Side-chain replacements in a minibinder against a TerB family protein

The target was a TerB family tellurite resistance protein from unclassified Ignavibacteria, possibly a single domain of the full protein.

Target sequence: MFTILDKSNYLKGLLIVAKMNNKIEDGEKDIISSASSRFGFSQDFINETIQNILANDFVPNTPIQFSKPAVAQEFIGECLKLVISKENPAPRELLWLSEVAKINKLENEWFLKEKRSLQKKK

Starting minibinder, 93 residues: SEYEDALDSVDDSDYDDETKLDLKELIRLFEFFGKLGPKVLRLIMKELSPEKNKKAIKKKFKKVKDKKIQKQLKKLFPKSPEGKKLYAWIKKN

Predicted structure:
Amino acid sequence: MFTILDKSNYLKGLLIVAKMNNKIEDGEKDIISSASSRFGFSQDFINETIQNILANDFVPNTPIQFSKPAVAQEFIGECLKLVISKENPAPRELLWLSEVAKINKLENEWFLKEKRSLQKKK
Amino acid sequence: SEYEDALDSVDDSDYDDETKLDLKELIRLFEFFGKLGPKVLRLIMKELSPEKNKKAIKKKFKKVKDKKIQKQLKKLFPKSPEGKKLYAWIKKN
């Protein structure tokens, strides 16, 4: 179950991961838009946010704590899809996601298994 | 910064850990989306508005009665209609 803060933080986290290479590819925009629309965010908000994050040189990247570990698991899974879709994924994206797993009390073994599972689907 | 002052005020408060977490995440959301521009900030305020998310917001922030915390949150809200509505609703509920 996603709180409104969880939904907002979920979008924030996707944007953080997507921006780490200072560009957002079309596939990543689709992932961000799909997840955001699922949560009921307006298209105006989604479009404006994507447009402005591309133009912004500074984006805070403090790891995000969700209301429940299950919400964090879904977020990390979606972010791993986003990372795998990049032509040139950055190692710091995976490091950041591992820190998110830690702050949300998820085992490192779970994170590594999830990463391997999504890499096989690529 | 105004965001750091607000975060410190929440940490120093007598609120329980769940309420502190919610307030701090709200402050961090305002910081993040606010840095993307005033239109983005107004739009996130609209997305969080009582009309759209009344039940969820009411539950999360009904305990915000501390005047120091209210003052810090007021500084973070923009002067836009969306920001004023959200702030007024949080303060009332």

The site comprised two helical stretches of the target, Ile4 to Ile16 and Asp44 to Ile53, and the neighbouring loops, including Gly40 to Ser42 and Asn56 to Ser67. The binder faced it mainly with helices 2 and 3. All structures and outcomes were computed rather than measured, with the effect of each replacement judged from how a structure prediction model rated the interface. Each variant was built on and compared with the current lead, initially the starting design.

Variant 1. Valine in place of Phe33, in binder helix 2, gave a large predicted loss. The phenylalanine had rested against target Leu11, Lys12, Phe45 and Thr49, bridging both helical stretches. With valine, the binder could not be placed reliably, so no new contacts could be assigned. A short, branched side chain probably could not fill the space occupied by the ring.

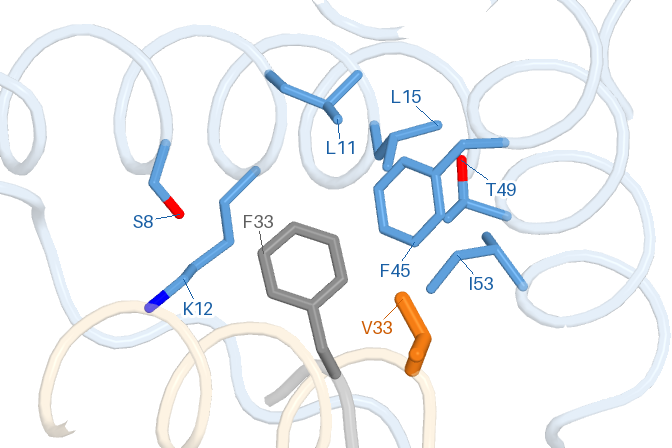
Valine (orange) in place of binder Phe33 (gray), with target residues in blue, including Leu11, Lys12, Phe45 and Thr49. Only one of the repeated predictions is pictured each time, with dashes for its possible hydrogen bonds; the discussion ignores those that don't recur across predictions.

Variant 2. Isoleucine in place of Leu29, in helix 2, left predicted binding about the same. Leucine had touched target Ser8, Asn9 and Lys12, and isoleucine kept the first two while exchanging Lys12 for Leu5. The position appeared to accept either of these equally sized aliphatic side chains. Leucine was retained.

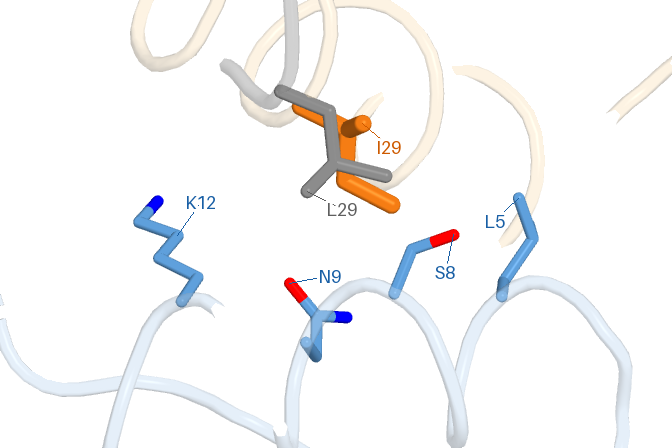
Isoleucine in place of binder Leu29, beside target Leu5, Ser8, Asn9 and Lys12.

Variant 3. With histidine in place of Val40, in helix 3, the design was expected to be a weaker binder. Valine had lain against target Glu48 and Asn52. Histidine reached Phe45, Glu48 and Thr49 and formed hydrogen bonds to Thr49 and Asn52. However, binder Phe33 lost its contact with target Thr49, and binder Glu47 lost its bond to the backbone of target Ser42. The larger ring may have gained its own contacts by displacing more useful ones.

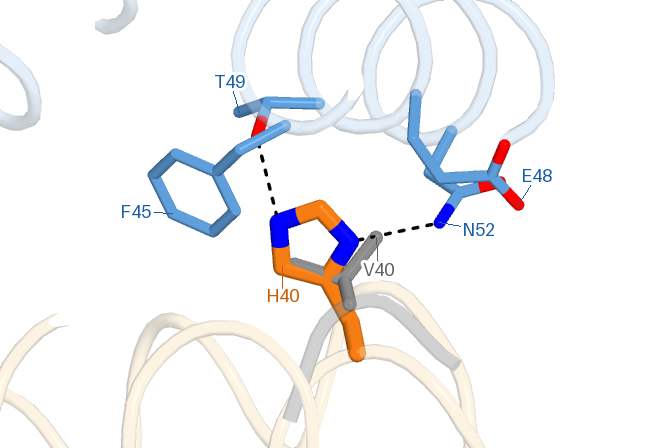
Histidine in place of binder Val40, with target Phe45, Glu48, Thr49 and Asn52.

Variant 4. Valine in place of Ile69, in helix 5, made no appreciable difference to predicted binding. Neither residue was in consistent contact with the target, which probably explained why shortening the side chain by one carbon mattered little. The starting design remained the current lead.

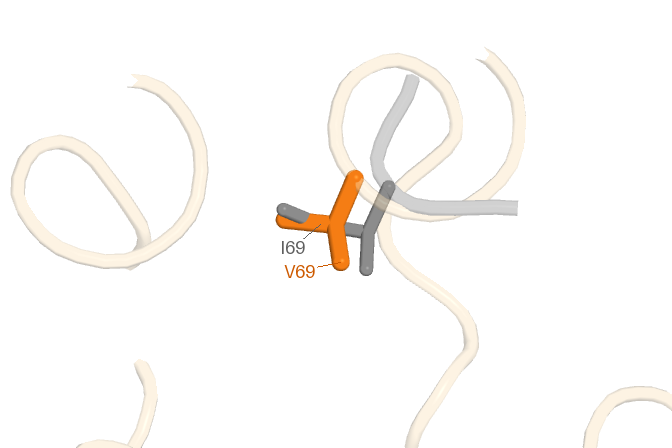
Valine in place of binder Ile69, with no target residue near enough to be drawn.

Variant 5. Asparagine in place of Glu25, in helix 2, produced a predicted gain. Glutamate had formed a hydrogen bond to target Asn9, and asparagine preserved it while adding another to the backbone of target Gln65. An amide can both donate and accept hydrogen bonds, whereas a carboxylate only accepts them, which may have let asparagine link the target helix and the adjacent loop. This variant became the current lead.

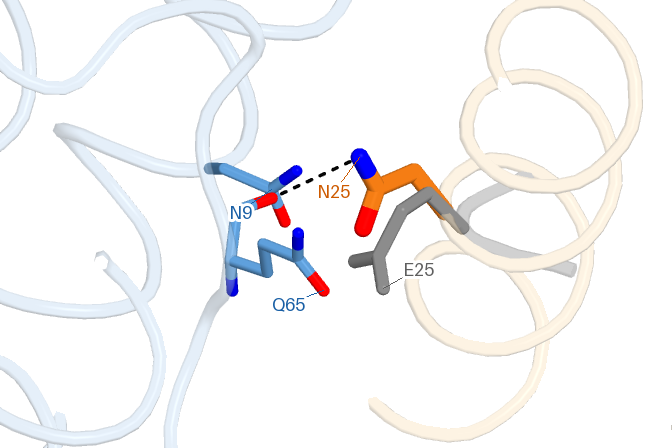
Asparagine in place of binder Glu25, with target Asn9 and Gln65.

Variant 6. Threonine in place of Leu36, in helix 2, was expected to make a much weaker binder. Leucine had covered target Asn52, Ile53 and Asn56, whereas threonine reached only Ile53. Binder Phe32 also gained contact with target Ile53 and lost it with Pro60. The shorter, more polar side chain apparently left this patch poorly covered.

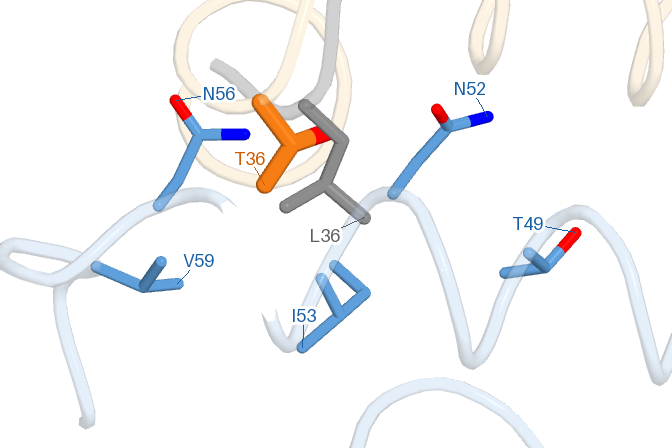
Threonine in place of binder Leu36, near target Asn52, Ile53 and Asn56.

Variant 7. Aspartate in place of Asn25, combined with leucine in place of Ile44 in helix 3, led to a predicted loss. Aspartate only grazed target Leu5, Asn9 and Gln65, without the hydrogen bonds that asparagine had made, while leucine met target Phe45 as isoleucine had. Elsewhere, binder Leu36 and Val40 gained contact with target Thr49, but binder Phe32 and Ile57 parted from target Pro60 and Ile4, respectively. The missing hydrogen bonds offered a plausible cause, although neither replacement was tested alone.

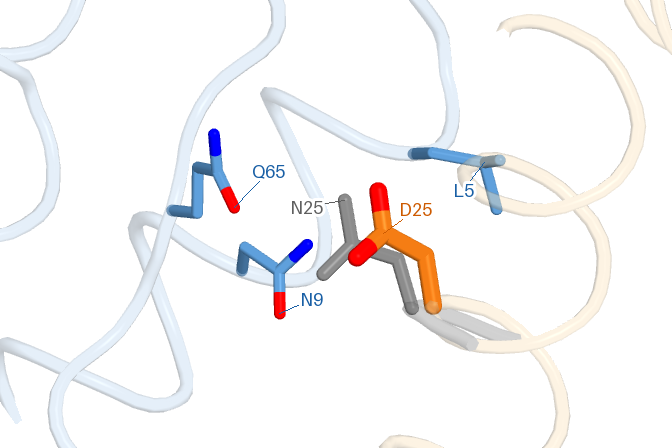
Aspartate in place of binder Asn25, with target Leu5, Asn9 and Gln65.

Variant 8. Glutamine in place of Phe32, in helix 2, caused a large predicted loss. The ring had occupied a mostly nonpolar surface formed by target residues including Lys12, Leu15, Ile16 and Pro60. No dependable arrangement of the complex emerged with glutamine. Its flexible, polar side chain was presumably a poor substitute for a broad aromatic face.

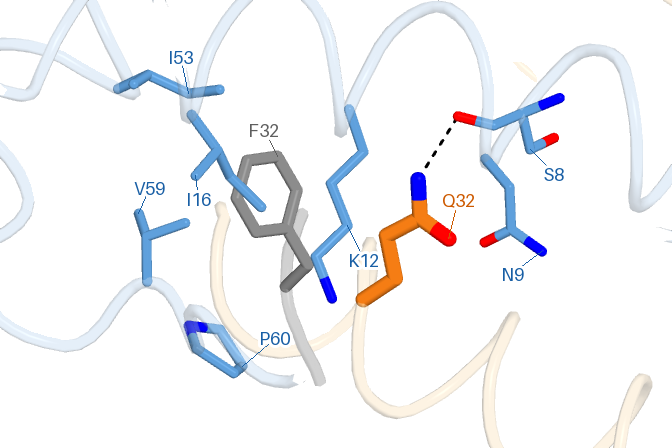
Glutamine in place of binder Phe32, near target Lys12, Ile16, Val59 and Pro60.

Variant 9. With lysine in place of Pro50, in the loop after helix 3, the design was expected to be a much stronger binder. Proline had made no lasting contact, whereas lysine formed a hydrogen bond to the backbone of target Gly40. Binder Lys52 gave up its own bond to that backbone, and binder Lys60 gained contact with target Leu5. Since one bond replaced another, the contacts did not fully explain the size of the effect; removing proline may also have let the loop settle more favorably. This variant, which retained Asn25, became the current lead.

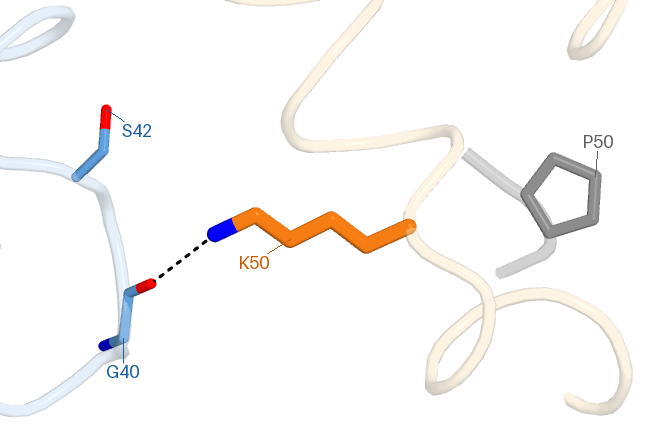
Lysine in place of binder Pro50, with the earlier binder superimposed on the new pose, near target Gly40 and Ser42.

Variant 10. Lysine in place of Leu43, in helix 3, resulted in a large predicted loss. Leucine had sat against target Phae45 and Glu48. Lysine still touched Phe45 and formed a salt bridge with Glu48, and binder Leu36 and Ile44 picked up contacts. However, binder Phe33 separated from target Phe45 and Thr49, and binder Glu47 lost its bond to the target Ser42 backbone. The salt bridge apparently could not compensate for disturbed packing around Phe45.

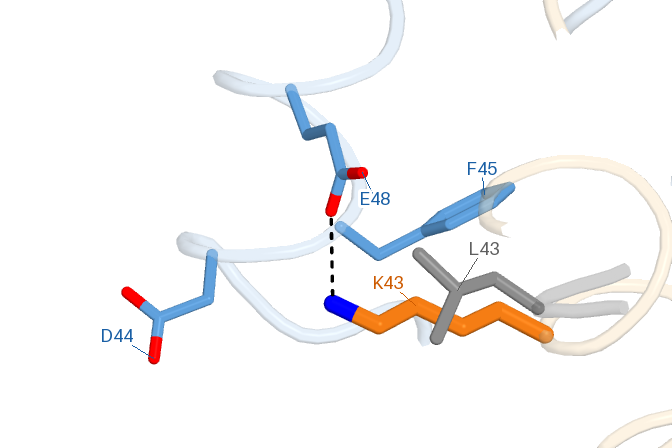
Lysine in place of binder Leu43, with target Asp44, Phe45 and Glu48.

Variant 11. Isoleucine in place of Lys60, in helix 4, was essentially neutral in the prediction. Lysine had touched target Thr3 and Leu5; isoleucine kept only Leu5, and binder Ile57 lost contact with target Ile4. These peripheral contacts seemed to contribute little, and the current lead was kept.

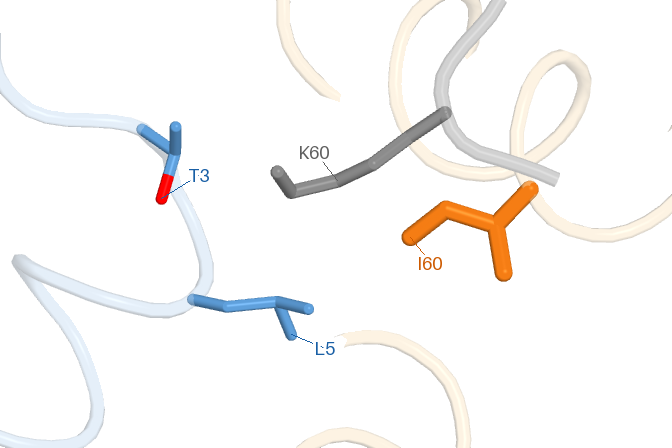
Isoleucine in place of binder Lys60, beside target Thr3 and Leu5.

Variant 12. Arginine in place of Phe33 was expected to yield a far weaker binder. Phenylalanine had contacted target Leu11, Lys12, Phe45 and Thr49, but with arginine the position of the binder was too uncertain to describe. Arginine had the length that valine lacked, yet would have brought a charge into a largely nonpolar pocket beside target Lys12. Together, the two variants suggested a need for both bulk and hydrophobicity.

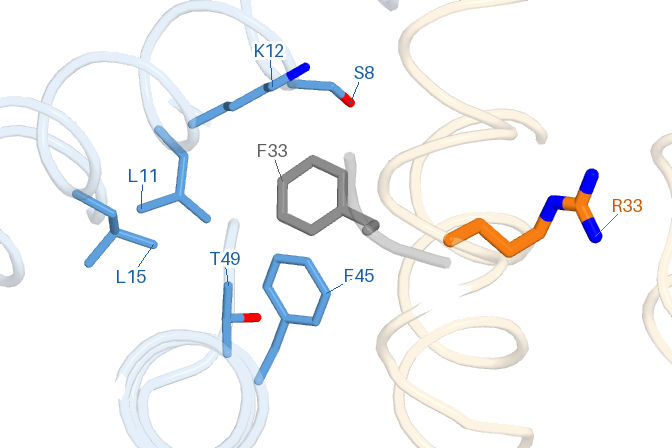
Arginine in place of binder Phe33, near target Leu11, Lys12, Phe45 and Thr49.

Variant 13. Phenylalanine in place of Glu47, in helix 3, brought a large predicted loss. Glutamate had lain along target Phe41 and Phe45 while forming hydrogen bonds to both the side chain and backbone of Ser42. The ring touched target Ile4 and Phe41 but could make neither bond. Binder Phe33 and Lys60 also lost contact with target Leu11 and Leu5, respectively. Despite its aromatic surroundings, this position appeared to need a hydrogen bond acceptor.

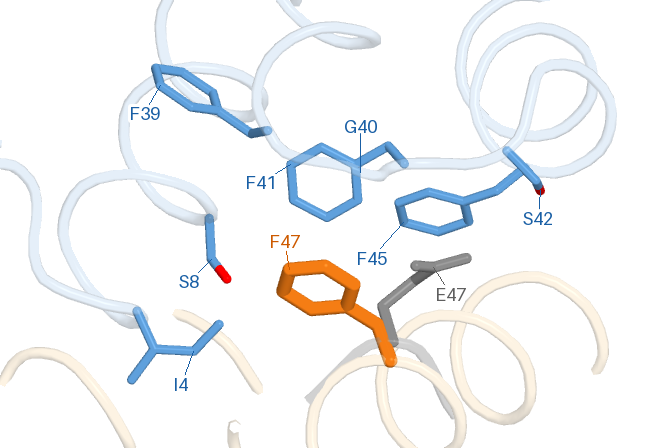
Phenylalanine in place of binder Glu47, near target Ile4, Phe41, Ser42 and Phe45.

Variant 14. Tyrosine in place of Ile44, together with isoleucine in place of Lys60, gave a predicted gain. Tyrosine preserved the contact with target Phe45 and extended to Ser8, adding packing and a hydrogen bond, while binder Ile60 again touched only target Leu5. Binder Leu29 and Leu36 gained contacts with target Leu5 and Thr49, respectively, although binder Glu31, Phe32 and Phe33 shed some packing. Because Ile60 alone had been neutral in variant 11, tyrosine was the likelier source of the gain, perhaps by pairing a nonpolar ring with a polar tip. Both replacements passed into the current lead.

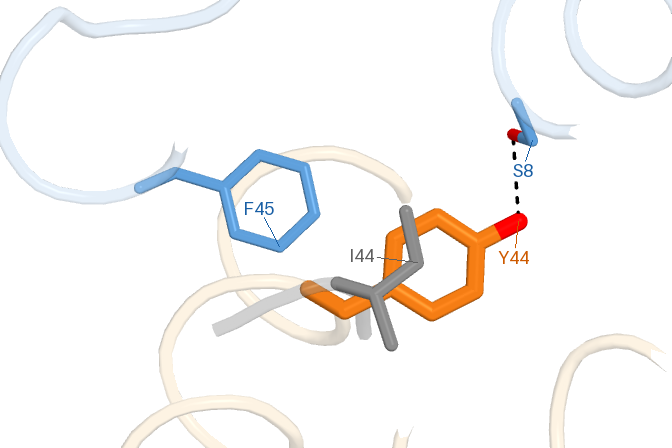
Tyrosine in place of binder Ile44, with target Ser8 and Phe45.

Variant 15. Valine in place of Ile69, now made in the updated lead, again left predicted binding about level. Position 69 still had no consistent partner on the target. Binder Phe32 and Lys35 gained contacts with target Val59 and Pro60, respectively, without evident benefit, and isoleucine was retained.

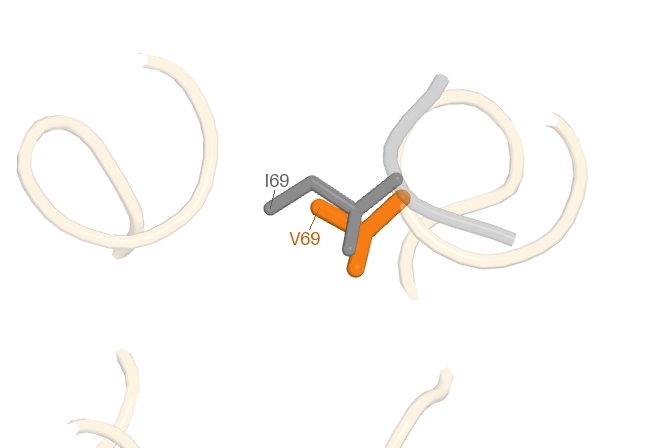
Valine in place of binder Ile69, with no target residue within drawing distance.

Variant 16. Tryptophan in place of Phe32, with aspartate in place of Asn53 in helix 4, produced no clear predicted change. Tryptophan kept the contacts with target Lys12, Leu15, Ile16, Ile53 and Pro60, and added Val59 and a hydrogen bond to the Pro60 backbone. Aspartate touched target Ile4 as asparagine had. Meanwhile, binder Leu29 and Leu36 lost contact with target Lys12 and Thr49, respectively, and binder Lys35 lost its backbone hydrogen bond to target Asn56. Gains and losses may have cancelled, though the two replacements could not be assessed separately. Neither was carried forward.

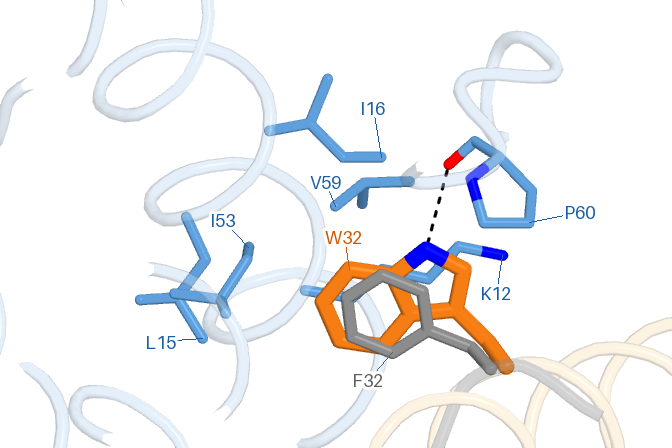
Tryptophan in place of binder Phe32, with target Lys12, Leu15, Ile16, Ile53, Val59 and Pro60.

The best design overall was variant 14, which differed from the start by Asn25, Tyr44, Lys50 and Ile60 and was expected to be a much stronger binder. Its interface was predicted with confidence.

Final sequence: SEYEDALDSVDDSDYDDETKLDLKNLIRLFEFFGKLGPKVLRLYMKELSKEKNKKAIKKIFKKVKDKKIQKQLKKLFPKSPEGKKLYAWIKKN

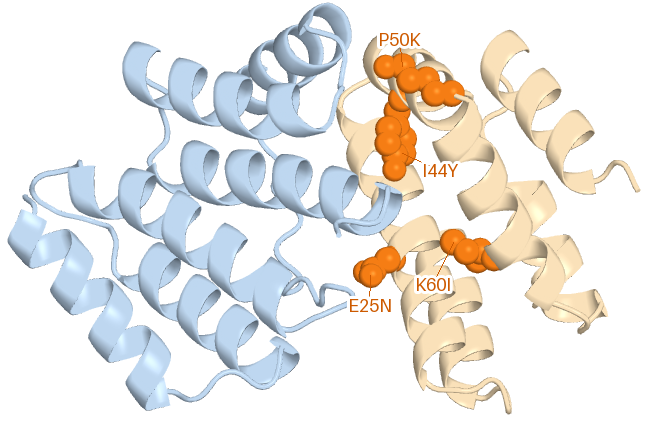
The final complex, with the target in pale blue, the binder in pale orange and the side chains that differ from the start as orange spheres.

Against this target, the predictions favored a hydrophobic centre built from binder positions 32, 33, 36 and 43. Position 32 suited an aromatic ring against target Leu15, Ile16 and Pro60, and position 33 suited phenylalanine between target Leu11 and Phe45. Leucine was preferred at position 36, facing target Asn52 and Ile53, and at position 43, facing target Phe45. The smaller, polar or charged replacements tried at these four positions all gave large predicted losses, even when a salt bridge formed.

Around that centre, the predictions favored side chains able to form specific hydrogen bonds: binder Asn25 with target Asn9 and Gln65, binder Glu47 with target Ser42, lysine rather than proline at binder position 50 with target Gly40, and probably binder Tyr44 with target Ser8. They argued against histidine at position 40, where compact valine fared better, and against trading the Glu47 carboxylate for a nonpolar ring. Binder positions 29, 60 and 69 tolerated the replacements tried, with no predicted benefit from any of them alone.